Single changes to a nanobody against a BspA family surface protein

The starting design was a 122-residue nanobody modelled against loops of a BspA family leucine-rich repeat surface protein from an uncultured Fibrobacter species. All structures and shifts in binding were predictions, not measurements.

Target sequence: MNFIDVSKITDMSDLFSDEDLSQFAGDISQWDVSRVADMSRMFENSQFNGDISKWNVSKVTNMWGMFSGSQFTGDLNKWKVSDGTDMEDAFMDSALEKMGKIPKWYKPKEDFFGGEYVPDYTKNMLI

Starting design: QVQLQESGGGLVQAGGSLRLSCAAAGRTSGIRETGWFRQAPGKEREFVGTMKSMGGRTYYADSVKGRFIISRDNAKNTVYLQMNSLKPEDTAVYYCAADVAIPGTADTENYWGQGTQVTVSS

Backbone model:
């Protein structure tokens, strides 16, 4: 699938999630994602496990649930993710979470209803 | 903006059951979490349980674990609180709340319903 020109795409939200594309296993390592702003739910519940380690994600502002429930096990530690990026639930119930291999840049803001109670999921990332 | 409306409250005998509904309207796609809170007379508002929009993972206060179940119907933009084995100490006004993403930021803001009364008689 590297032959598809995605260089002008700004929104890849839910592209490979839950539906007919959740079983996608094609090679997208050469996709130019440098203009993408929204990758929310992109690999939610996906079987995808191809190499995306070299993607330039520096413009992404929304990674909400990006790998939630995903079987992805690749190494994303070289990604440069801004502190302002919404990364809430990005690895919830993911293979990376279960393996204890969530990327080191993963630092979501604390979730809370008025700051009163909401569990701090970041404390479980090291298990 | 998100608007929330609770329904399903009422009077029930101890040991009975009720199901509350929280119907959401407006920018519902931004809802990251929907929770239930309650406030008894003369007490502070307390957490009951919550459901994450992503994956539907739920969390409950210890006082209600095993008795209360949160579920949802995404087609109706509605989250439910099934309350079983009710006790007089469950008597309260029950509120639903939504934690909603602020577009373009990593921040969220809360929206609250008006509440629905649940009264459990002994």

Numbering ran sequentially along each chain, without an antibody scheme. From the binder's first two binding loops, CDR1 and CDR2, R32, K52 and R57 formed salt bridges with acidic target residues, while M54 lay against a patch around target W64. The third loop, CDR3, reached target G84, D86 and K109. Side chains from CDR1, CDR3 and the framework gathered around target F113, and framework F47 rested on target Y117.

The first candidate changed M to D at position 54 in CDR2, where the methionine had touched target R41, E44, W64, G65, S68, D89 and M92. Predicted binding deteriorated sharply, and the starting design remained the running best. No reliable pose emerged. Aspartate probably gave up the methionine's broad packing while bringing negative charge near target E44 and D89.

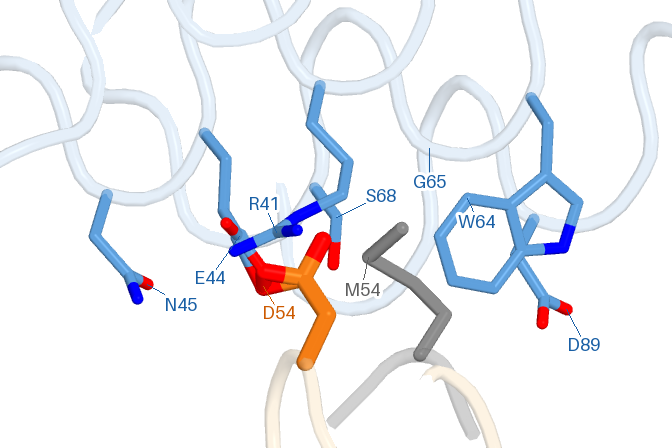
M to D at position 54, with the old side chain gray, the new one orange, and target residues including R41, W64 and D89 blue. Each close-up shows one of several predicted models, with close polar atoms joined by dashes; only those that persist from model to model count as bonds in the text.

Next, R to E at position 32 in CDR1 was examined. The arginine had rested on target W64 and E88 and formed salt bridges with D86 and E88. Modelled binding was greatly diminished, and the change was dropped. The binder could not be placed with confidence, plausibly because reversing the charge turned attraction to those acids into repulsion.

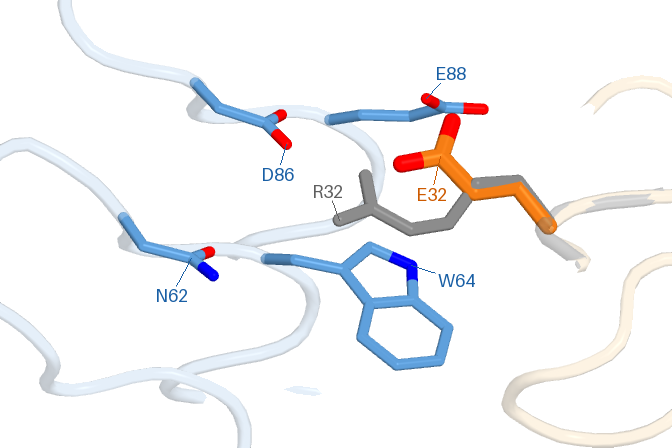
R to E at position 32, laid onto the earlier design's pose, beside target W64, D86 and E88.

T to E at position 50 replaced a CDR2 threonine that only grazed target F113. The predicted interface was likely on a par with that of the running best, so threonine stayed. The longer glutamate did lie against F113, but the cost of a charge beside an aromatic ring may have offset the added contact.

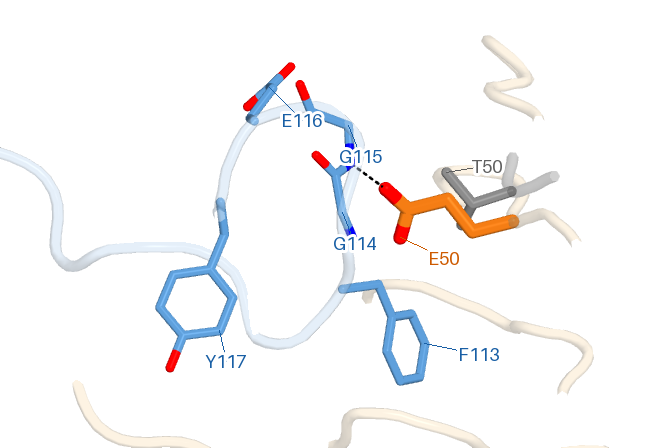
T to E at position 50, with target F113, E116 and Y117.

Binder Y59 in CDR2 had only a glancing contact with target P119. After Y to W at position 59, computed binding remained comparable, and the change was not kept. The pose shifted and the tryptophan found no lasting partner, suggesting that neither ring contributed much here.

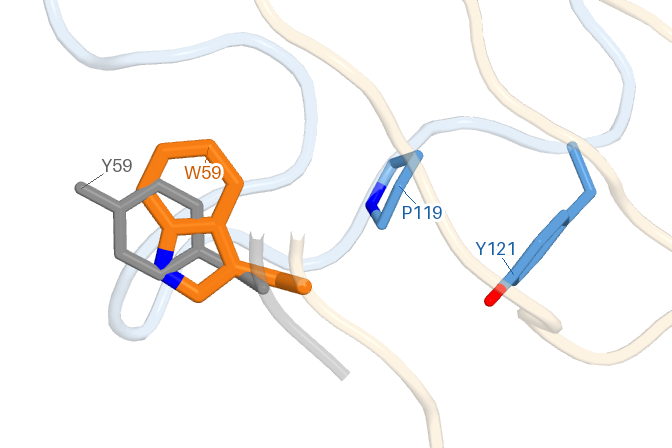
Y to W at position 59, with target P119 and Y121.

The next candidate carried K to W at position 52, a CDR2 lysine that had paired with target E88 and D89 and touched M92. The change weakened predicted binding severely and was set aside. There was no dependable pose to inspect. Both salt bridges were necessarily forfeited, and the bulky indole may also have been hard to accommodate.

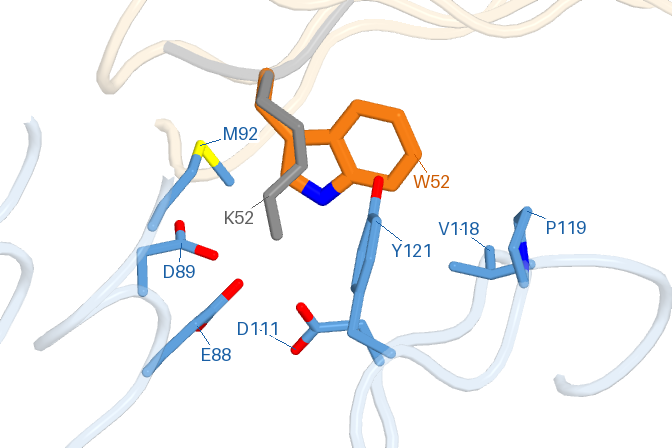
K to W at position 52, superimposed on the earlier design's pose, near target E88, D89 and M92.

R to V at position 32 put a short, branched side chain in place of the arginine that met target W64, D86 and E88. The modelled interface was likely far worse than that of the running best, and arginine stayed. The pose was uncertain. Since valine is neutral, losing the arginine's charge and reach appeared costly even without added repulsion.

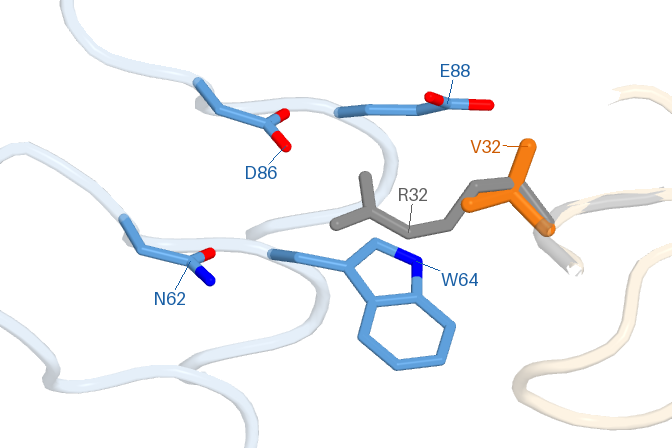
R to V at position 32, overlaid on the earlier design's pose, with target W64, D86 and E88.

E to N at position 33 neutralized a CDR1 glutamate that lay on target F113, close to the like charge of D111. Expected binding remained comparable, leaving the running best unchanged. Asparagine kept the F113 contact and hydrogen-bonded to D111. That exchange looked favorable, so the contacts did not explain the absence of a gain.

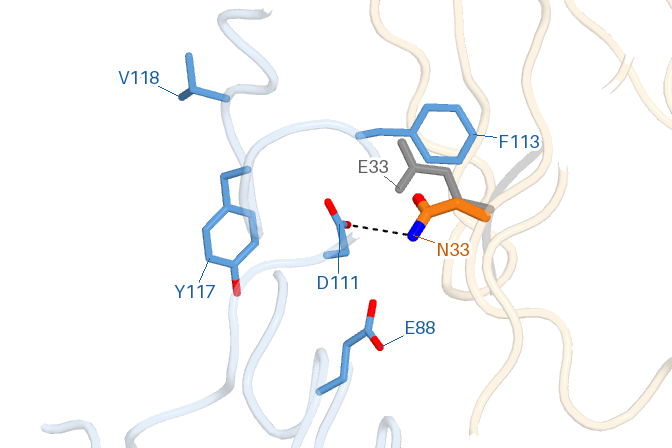
E to N at position 33, with target D111 and F113.

D to E at position 99 in CDR3 was then examined. This aspartate also touched target F113 and sat near D111. Predicted binding was essentially unaffected, and the change was not carried forward. In a shifted pose, glutamate still met F113 but lay near both E88 and D111 of the target. Lengthening the acid apparently left the charge mismatch unresolved.

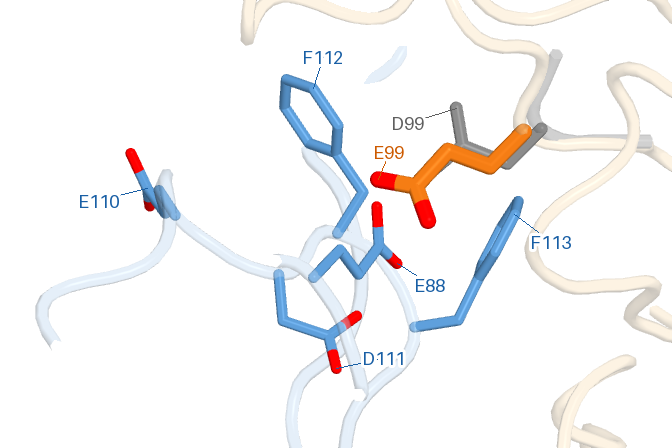
D to E at position 99, with target E88, D111 and F113.

K to Y at position 52 replaced the lysine that bridged target E88 and D89 and leaned on M92. The computed interface was likely worse than that of the running best, so lysine stayed. The binder moved, with tyrosine retaining M92 and hydrogen-bonding to target D111. That bond may explain why the loss was smaller than with tryptophan, but neither aromatic seemed able to substitute for the positive charge.

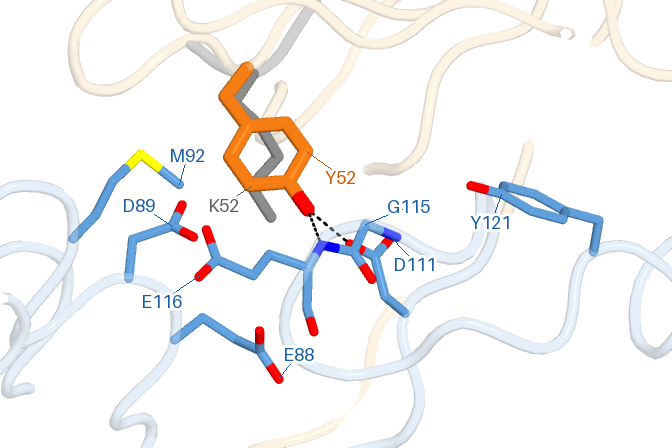
K to Y at position 52, with target E88, D89, M92 and D111.

R to Y at position 32 exchanged the arginine beside target W64, D86 and E88 for an aromatic ring. Predicted binding deteriorated steeply, and the candidate was discarded. No trustworthy pose was found. Together with glutamate and valine, tyrosine suggested that this site depended on a long, positively charged side chain, and that bulk alone was insufficient.

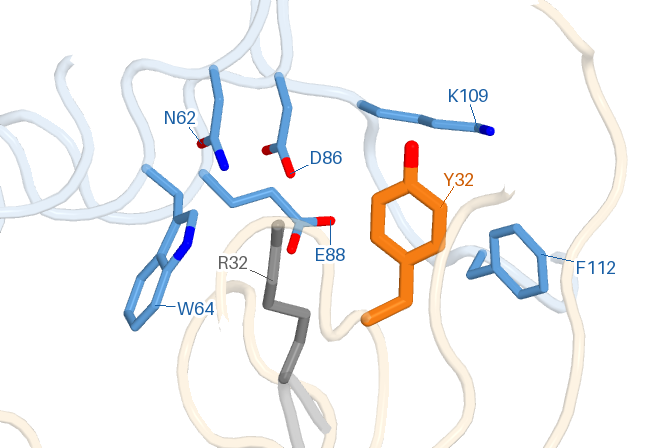
R to Y at position 32, with target N62, W64, D86 and E88.

The following candidate made the change T to Y at position 34 in CDR1, where threonine had only brushed target F113. Modelled binding was enhanced, and this became the running best, with Y34 carried forward. The tyrosine made just as marginal a contact with F113, so direct contacts did not explain the gain. An effect on neighboring binder side chains or loops was possible.

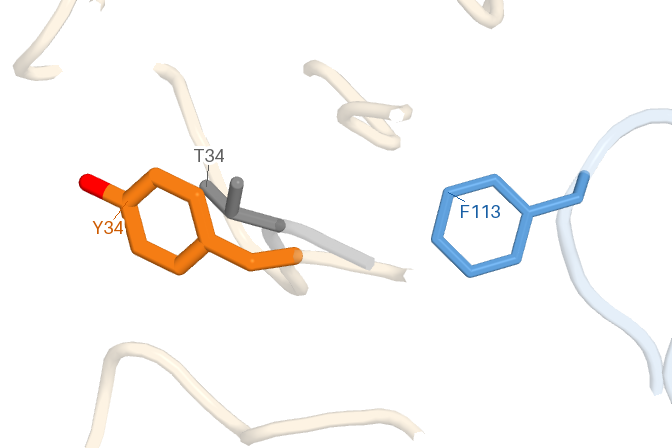
T to Y at position 34, with target F113.

On that background, R to G at position 57 removed a CDR2 side chain that had lain on target M92 and paired with D93 and E97. The predicted interface was likely much poorer than that of the running best, and arginine was retained. Glycine held no steady contact and the pose shifted. Binder E33 gained target F112, but binder T50, K52 and M54 lost their packing against target Y117, M92 and E44, respectively. The arginine probably helped anchor the whole loop.

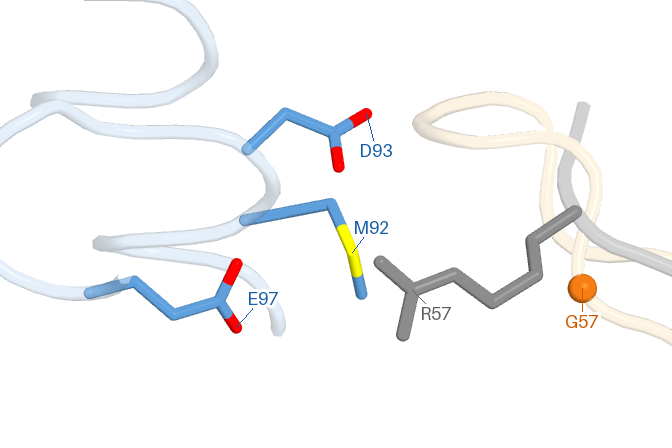
R to G at position 57, with target M92, D93 and E97.

E to F at position 33 replaced the glutamate resting on target F113. Computed binding deteriorated greatly, and the change was dropped. The phenylalanine met target P119 instead as the binder repositioned. The backbone of binder G104 and T105 gained hydrogen bonds to target D38, T61 and N62, but binder R32 lost its packing on target E88, binder R45 its salt bridge to target E116, and binder F47 its contact with target Y117. Since asparagine had been tolerated, the large ring was a likelier cause than the lost charge.

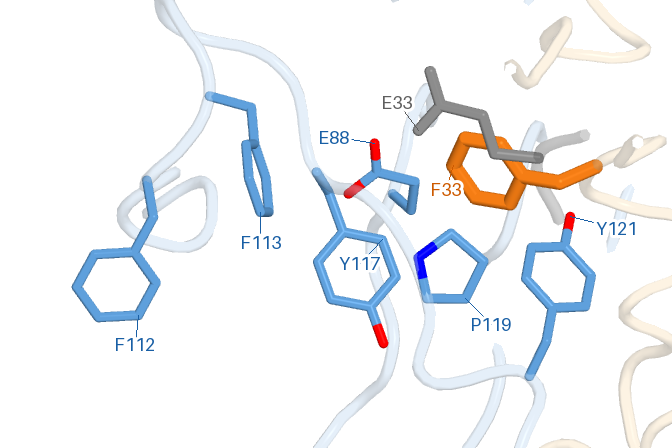
E to F at position 33, with target F113, Y117 and P119.

A to V at position 106 in CDR3 was examined next. The alanine had sat against target G84, and their backbones shared a hydrogen bond. Expected binding was about the same, so alanine stayed. Valine touched target D86 instead, and binder R32 gained a salt bridge with target E88, in what seemed an even trade of contacts.

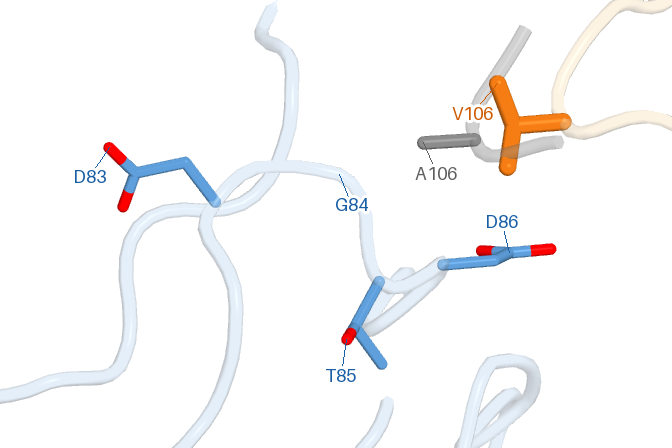
A to V at position 106, with target G84 and D86.

D to R at position 99 reversed the charge of the CDR3 aspartate lying against target F113. The modelled interface was likely better than that of the running best, and R99 was carried forward with Y34. Arginine formed salt bridges with target E88 and D111 and contacted F112 and F113, while binder A106 picked up target K109. Because the longer acid had brought no gain, the benefit probably came from positive charge delivered within reach of the target's acids.

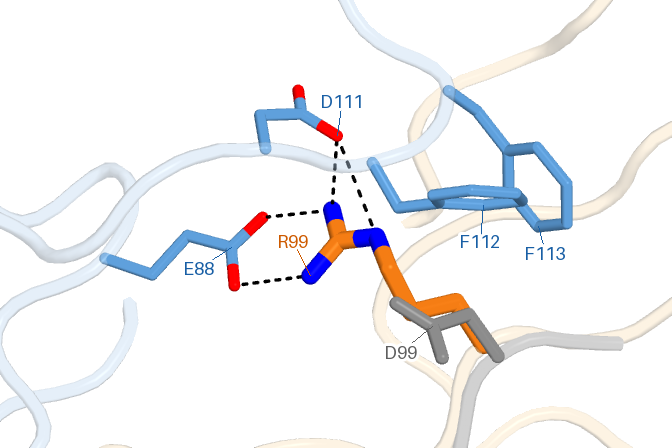
D to R at position 99, with target E88, D111, F112 and F113.

N to H at position 110 altered a CDR3 residue that by then only skimmed target F113. Predicted binding remained comparable, and the running best stood. Histidine settled more fully against F113, but that ring already had several binder neighbors and perhaps had little more to offer.

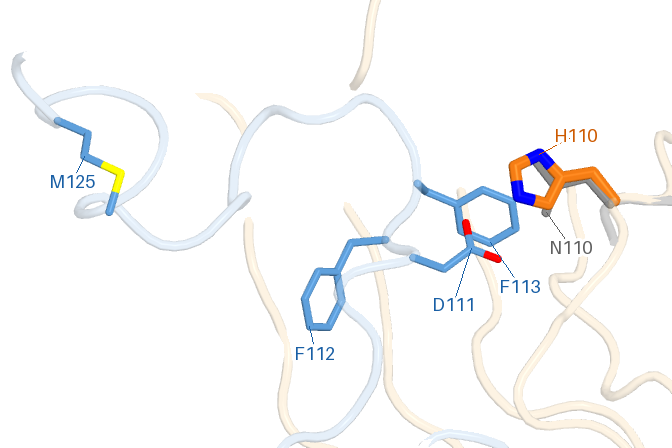
N to H at position 110, with target F112 and F113.

G to R at position 55 in CDR2 was then examined. The glycine had scarcely reached target M92. Computed binding was enhanced, and the candidate became the running best. Arginine lay along target M92 and D93, formed a salt bridge with D93 and hydrogen-bonded to N45, while binder K52 gained packing against target D89. These additions apparently outweighed the contacts that binder M54, R57 and R99 lost with target E44, E97 and F112, respectively.

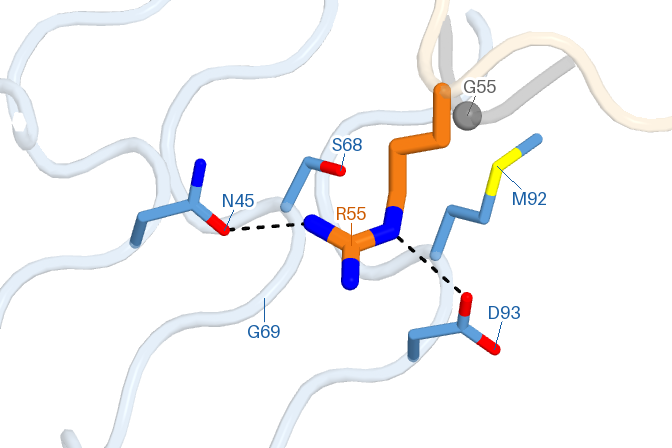
G to R at position 55, with target N45, M92 and D93.

The best design overall combined T to Y at position 34, G to R at position 55 and D to R at position 99. It was predicted to bind far better than the starting design, and its interface was modelled with confidence.

Final design: QVQLQESGGGLVQAGGSLRLSCAAAGRTSGIREYGWFRQAPGKEREFVGTMKSMRGRTYYADSVKGRFIISRDNAKNTVYLQMNSLKPEDTAVYYCAARVAIPGTADTENYWGQGTQVTVSS

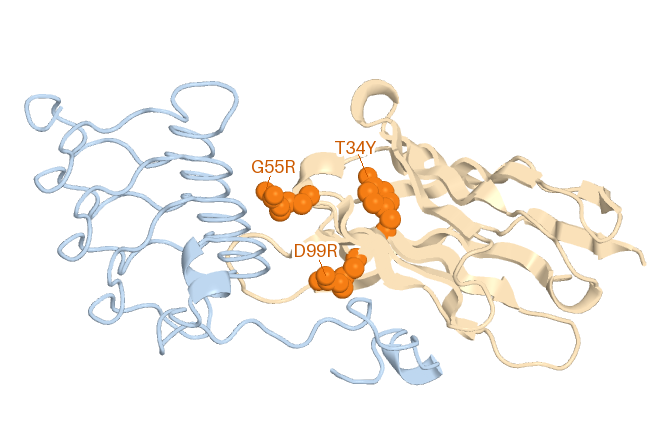
The whole final complex, with the target pale blue, the binder pale orange and the side chains that differ from the start as orange spheres.

Above all, the predictions favored long, positively charged side chains facing the target's acidic loops. In the final model, binder R32 paired with target D86, K52 with target E88 and D89, R99 with target E88, and both R55 and R57 with target D93. They also favored keeping methionine at position 54 against the patch around target W64 and M92, although only aspartate was compared with it. Tyrosine was preferred to threonine at position 34, for reasons the contacts left open. Binder F37 and A97 on target F113, F47 on target Y117 and D107 opposite target K109 were present in both the starting and final interfaces but were never varied.

The predictions disfavored replacing the basic residues at positions 32, 52 and 57, putting an acid at 54, or placing a bulky ring at 33, where a polar side chain fared better. The larger side chains tried at 50, 59, 106 and 110 made little difference. The clearest route to better predicted binding was to preserve the existing charged anchors and add arginine where it could both pack against the target and reach one of its acids.